# Side-chain swaps in a minibinder against a phage membrane lipoprotein

The site posed a problem of mixed chemistry: a binder had to cover leucines and tyrosines on a largely helical surface while accommodating the charged, mostly acidic side chains around them. The target was a membrane lipoprotein, or possibly one domain of it, from an unclassified member of the Caudoviricetes. All structures and binding effects described here were computed, and none was measured.

Target sequence: MKTKLLLIAALLSSPTVQADKFTLDSEVCEYYGTLTLLTLEYKKRGLPFDGLMKYMTADNVNVAGYEIYVVAASAYNTNSVYLNGVEIAIDEDVERNVVNHCMIGRTAE

Starting binder, with 76 residues and three helices: MVRRRRRRRGRIEKIASIIAELLLKIAGITNFSEVIQVFNEFINEYRDALPDEDDKRLFYRFLGGILKSIKKSLAK

Each variant was compared with the parent sequence, meaning the best design up to that point. Swapped positions always belong to the binder.

(1) Glycine in place of Leu58, with arginine in place of Leu67, was predicted to be very harmful. In the parent sequence, these helix 3 leucines lay against the target's Glu30 and Thr34, and its Leu12, respectively. The variant could not be placed reliably. Glycine may have loosened the helix, or arginine may have suited a nonpolar neighbor poorly.

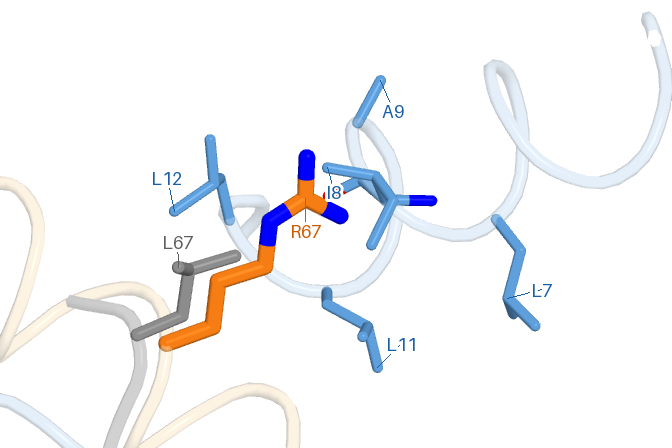
Arginine in place of Leu67, overlaid on the earlier pose near target Leu7, Ile8, Leu11 and Leu12, with the old side chain gray, the new one orange and target residues blue. The close-ups each come from a single predicted structure, whose polar contacts are dashed; the text goes by what most predictions agree on, which may be fewer bonds.

(2) Alanine in place of Arg9 was predicted to be severely harmful. This helix 1 arginine had rested on the target's Leu37 and Glu92 and hydrogen-bonded to the Glu92 backbone. Alanine kept no lasting contact, although binder Asn40 gained one with target Ile8. A methyl group presumably could replace neither arginine's reach nor its hydrogen bond.

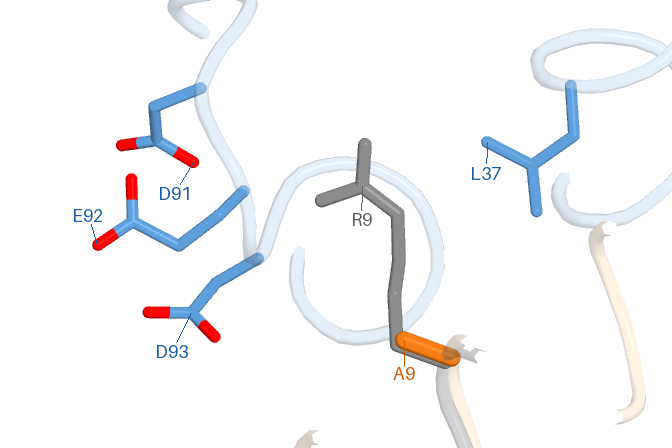
Alanine in place of Arg9, with target Leu37, Asp91, Glu92 and Asp93.

(3) Combining glutamine in place of Ile12 with phenylalanine in place of Tyr60 gave a strongly harmful prediction. Ile12, in helix 1, had met the target's Thr34, Leu37 and Glu95, while Tyr60, in helix 3, met its Leu11. The new binding mode was uncertain, and neither swap could be blamed individually.

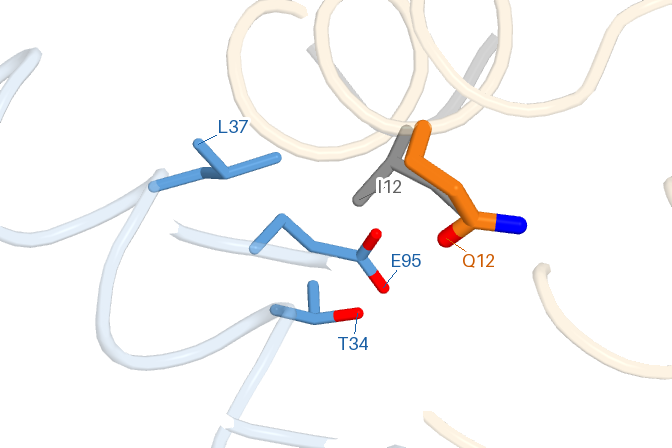
Glutamine in place of Ile12, with target Thr34, Leu37 and Glu95.

(4) Methionine in place of Ile19 and histidine in place of Ile70 were together predicted to be very harmful. Ile19 had covered target Leu38 from helix 1, and Ile70 target Tyr55 from helix 3. No dependable complex emerged, perhaps because flexible methionine or polar histidine fitted these nonpolar contacts less well.

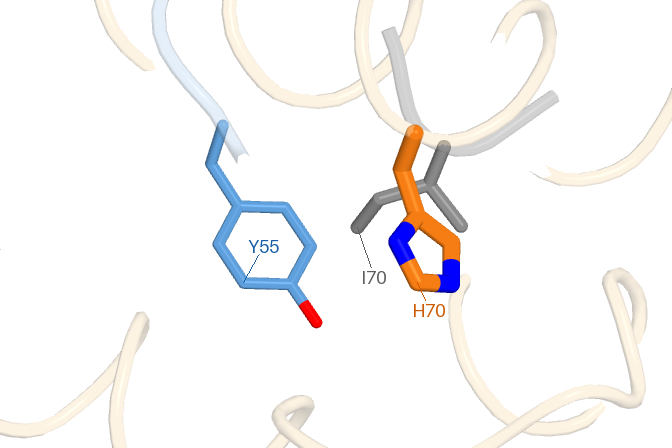
Histidine in place of Ile70, with target Tyr55.

(5) Alanine in place of Ile15 was predicted to be highly harmful and left the binder's position unresolved. Ile15 had only grazed target Thr34 from helix 1, so its contacts did not explain the result. It may have supported the binder's own fold.

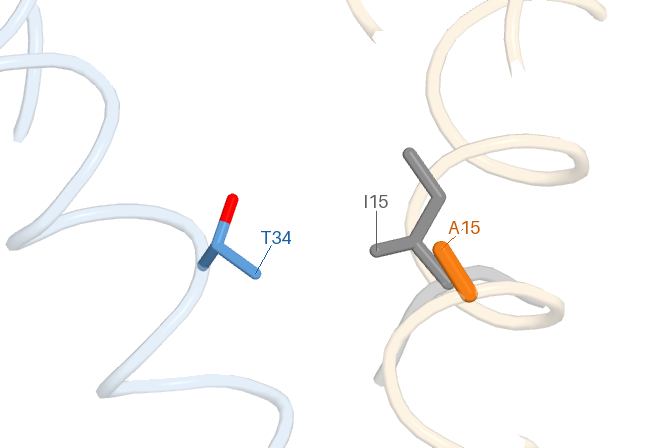
Alanine in place of Ile15, overlaid on the earlier pose beside target Thr34.

(6) With glutamate in place of Lys68, the predicted effect was very harmful. This helix 3 lysine had lain along target Leu12 and hydrogen-bonded to the Ser13 backbone, whereas glutamate merely brushed Gln18. Binder Arg61 also left target Val61, and binder Lys72 settled against target Asp59. A likely reason was that a carboxylate cannot donate a hydrogen bond to a backbone carbonyl.

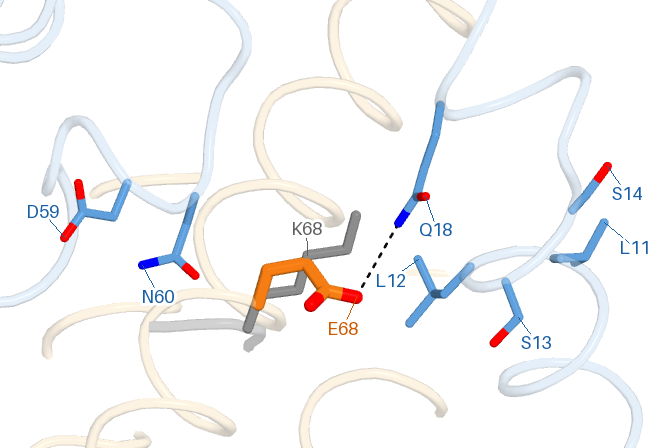
Glutamate in place of Lys68, with target Leu12, Ser13, Gln18 and neighboring residues.

(7) Tryptophan in place of Arg8, paired with tyrosine in place of Lys72, was predicted to be severely harmful. Arg8 had formed a salt bridge from helix 1 to target Glu95, and Lys72 had just reached target Asp59 from helix 3. The variant had no trustworthy placement, plausibly because positive charge was removed beside acidic residues.

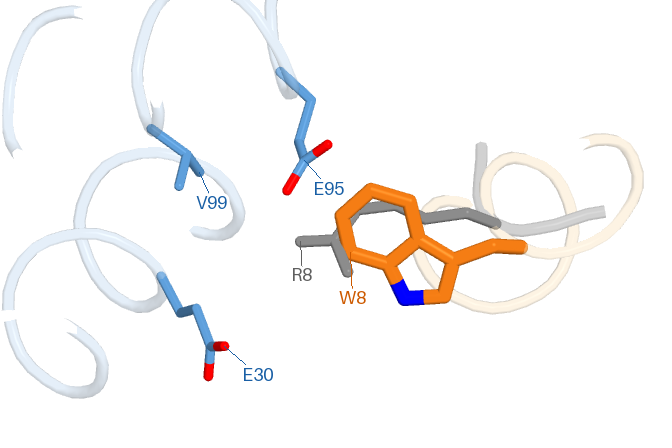
Tryptophan in place of Arg8, with target Glu30, Glu95 and Val99.

(8) A variant carrying glutamate in place of Ala20 and methionine in place of Leu67 was predicted to be strongly harmful. Ala20 had sat against target Tyr42 from helix 1, and Leu67 against target Leu12. The resulting complex was poorly defined. A larger, charged residue may have crowded the tyrosine, though methionine could also have contributed.

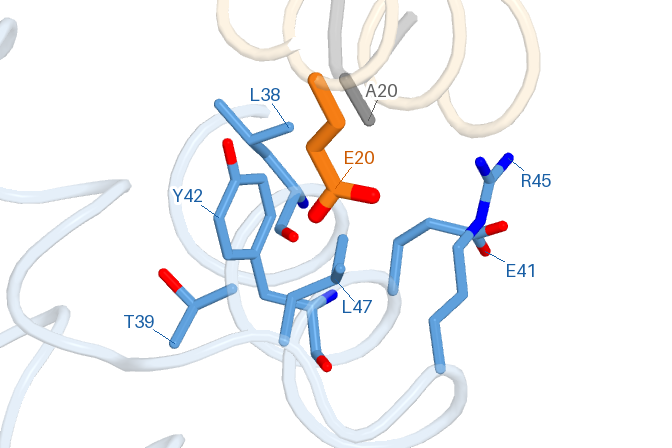
Glutamate in place of Ala20, overlaid on the earlier pose among target Leu38, Glu41, Tyr42, Arg45 and Leu47.

(9) Asparagine in place of Ile26, together with histidine in place of Lys68, was very harmful in the prediction, and no credible arrangement was found. Polar asparagine may have been a poor substitute where Ile26, in helix 1, had covered target Tyr55. Histidine may have been too short for lysine's bond to the target's Ser13 backbone.

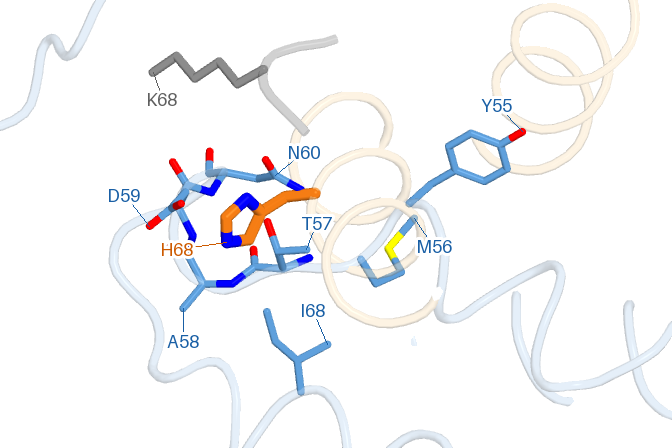
Histidine in place of Lys68, overlaid on the earlier pose near target Tyr55, Met56, Asp59 and Asn60.

(10) Glutamine in place of Leu58 was predicted to be highly harmful on its own. Leucine had contacted the target's Glu30 and Thr34, and without it the binder's placement became doubtful. Taken with the glycine in variant 1, this suggested a need for nonpolar bulk, either at the interface or within the binder.

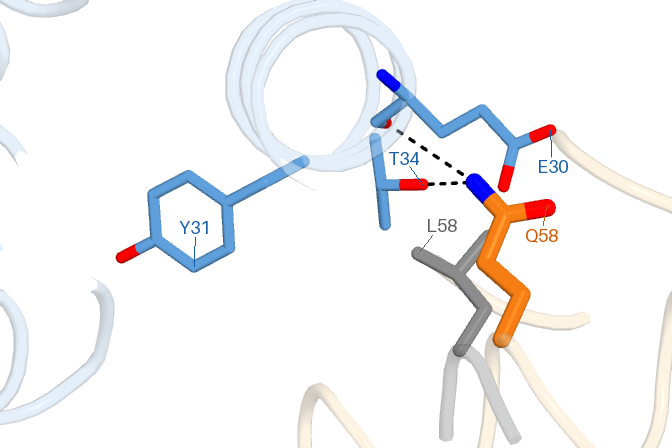
Glutamine in place of Leu58, with target Glu30, Tyr31 and Thr34.

(11) Tyrosine in place of Asn44 and tryptophan in place of Tyr60 were jointly predicted to be very harmful. Asn44, in helix 2, had made no persistent target contact, while Tyr60 had touched target Leu11. The variant gave no reliable model, and the old contacts did not reveal which larger side chain mattered.

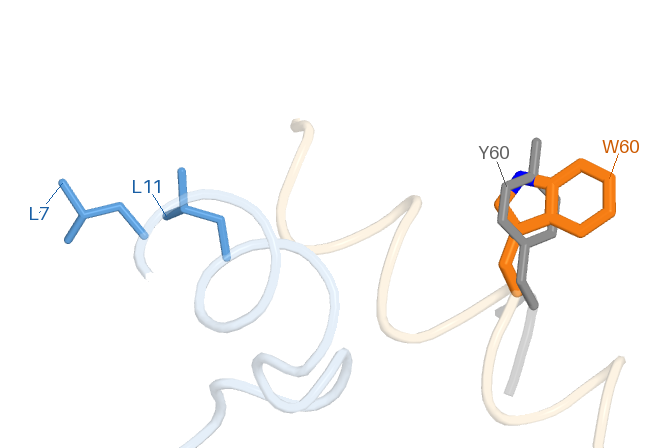
Tryptophan in place of Tyr60, with target Leu7 and Leu11.

(12) Methionine in place of Ile66, with isoleucine in place of Leu67, was predicted to be severely harmful. These helix 3 neighbors had engaged the target's Tyr55 and Met56, and its Leu12, respectively. Both stayed hydrophobic, yet the binding mode became uncertain, suggesting that shape mattered at one or both positions.

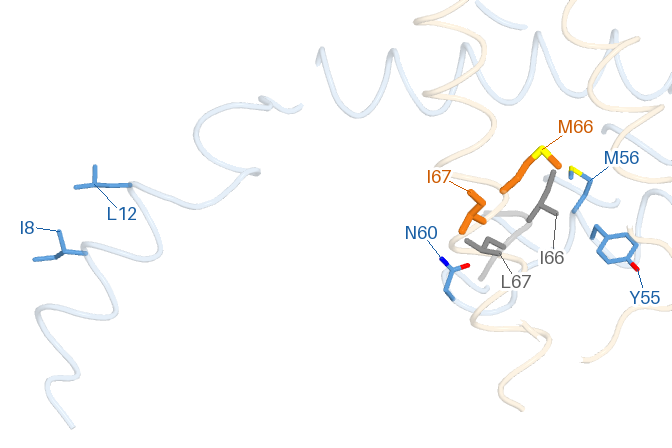
Methionine in place of Ile66 and isoleucine in place of Leu67, with target Ile8, Leu12, Tyr55, Met56 and Asn60.

(13) Serine in place of Arg4 was predicted to be harmless, with essentially no change. Neither side chain made steady contact with the target from this early position in helix 1, which probably explained the tolerance. The swap was not carried forward.

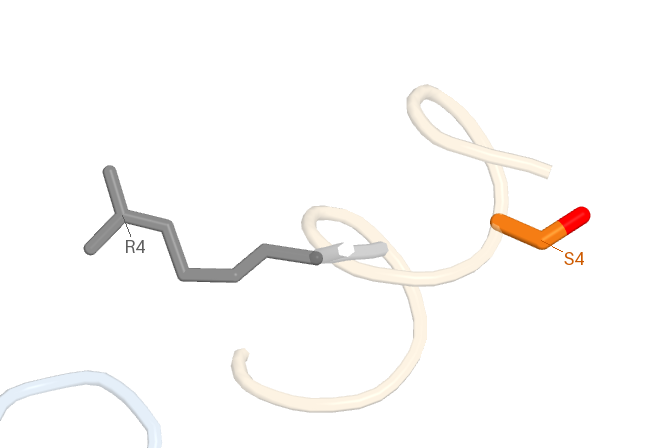
Serine in place of Arg4, with the old binder overlaid on the new pose and no target residue close enough to draw.

(14) For asparagine in place of Arg9 with methionine in place of Phe62, the prediction was strongly harmful. Phe62, in helix 3, had nestled among the target's Tyr31, Thr34, Leu35, Leu38 and Met56. The variant could not be positioned with confidence. Given variant 2, losing arginine's reach to target Glu92 might alone have sufficed.

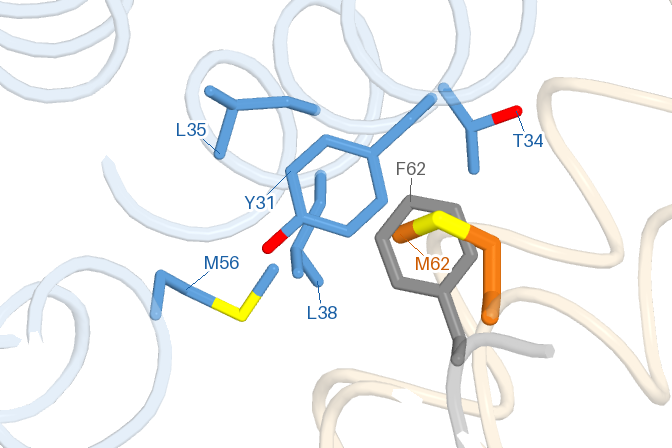
Methionine in place of Phe62, with target Tyr31, Thr34, Leu35, Leu38 and Met56.

(15) Phenylalanine in place of Gly65 was predicted to be plainly harmful. This helix 3 glycine had made a backbone hydrogen bond to target Asn60, whereas the ring leaned on Tyr31 and Asn60. Binder Asn40 reached target Ile8 and binder Arg61 formed a salt bridge with target Glu30. However, binder Leu58, Arg61 and Ile66 lost target Thr34, Val61 and Tyr55, respectively, as though the added bulk had displaced the helix.

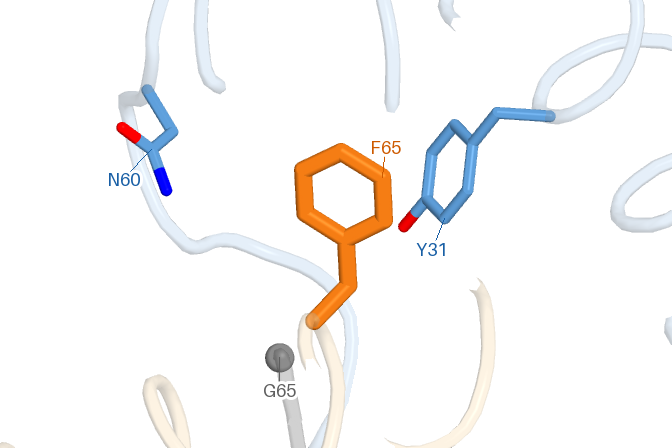
Phenylalanine in place of Gly65, with target Tyr31 and Asn60.

(16) Methionine in place of Phe62, combined with arginine in place of Lys68, was predicted to be helpful, and both swaps entered the parent sequence. Methionine retained only target Tyr31 and Thr34. Arginine kept lysine's contacts with target Leu12 and Ser13 and added a hydrogen bond to the Leu11 backbone. Binder Arg61 paired with target Glu30, and binder Ser69 hydrogen-bonded to target Thr57. Meanwhile, binder Leu58, Arg61 and Ser69 left target Thr34, Val61 and Tyr55, respectively. Arginine's additional hydrogen-bond donors may have helped, but neither swap was tested alone.

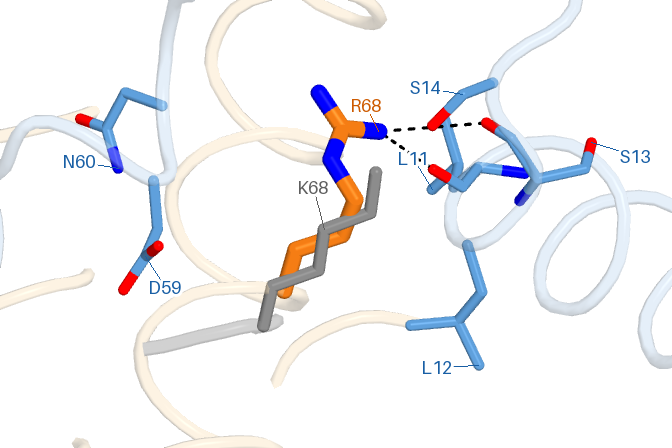
Arginine in place of Lys68, with target Leu11, Leu12, Ser13, Ser14, Asp59 and Asn60.

(17) Arginine in place of Ile12 was predicted to be helpful and was retained. It gave up isoleucine's contacts with target Thr34 and Leu37 but stayed against Glu95, now forming a salt bridge with it. Binder Glu13 took up contact with target Leu37, and binder Leu58 lay against target Glu30. Charge pairing probably explained the gain, something the neutral glutamine of variant 3 could not offer.

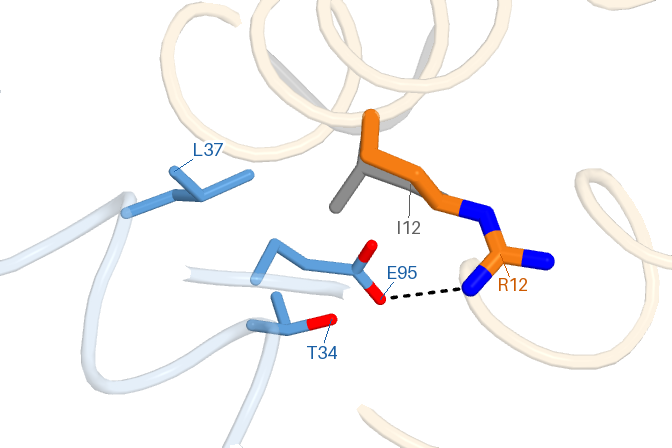
Arginine in place of Ile12, with target Thr34, Leu37 and Glu95.

Variant 17 was the best design overall, carrying Arg12, Met62 and Arg68. It was predicted to be a large improvement on the start, with a confidently modelled interface.

Final sequence: MVRRRRRRRGRREKIASIIAELLLKIAGITNFSEVIQVFNEFINEYRDALPDEDDKRLFYRMLGGILRSIKKSLAK

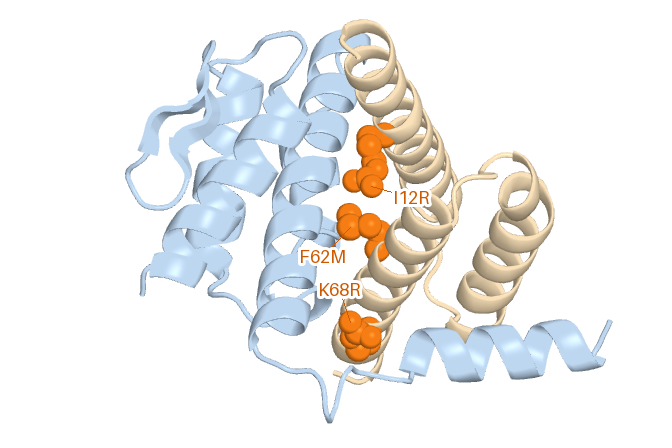
The whole final complex, with the target pale blue, the binder pale orange and side chains differing from the start shown as orange spheres.

The predictions favored long, positive side chains where helix 1 faced the target's acidic residues. Binder Arg8 and Arg12 paired with target Glu95, while binder Arg6 paired with target Glu92 and binder Arg9 bonded to the target backbone at Asp91 and Glu92. Position 68 also favored a long, basic donor, although its backbone partner in the final model was target Asn60, so the exact bond was uncertain.

Elsewhere, the predictions favored keeping nonpolar shapes: binder Ile19 on target Leu38, Ala20 on Tyr42, Ile26 and Ile70 on Tyr55, Ile66 on Met56, and Leu67 on Leu12. That evidence came from paired swaps, whereas single swaps supported keeping the binder's Ile15, Leu58 and Gly65. Methionine served at position 62 when accompanied by Arg68. The changes to avoid were shortening Arg9, trimming Ile15, making position 58 polar, adding bulk at position 65 and placing an acid at position 68.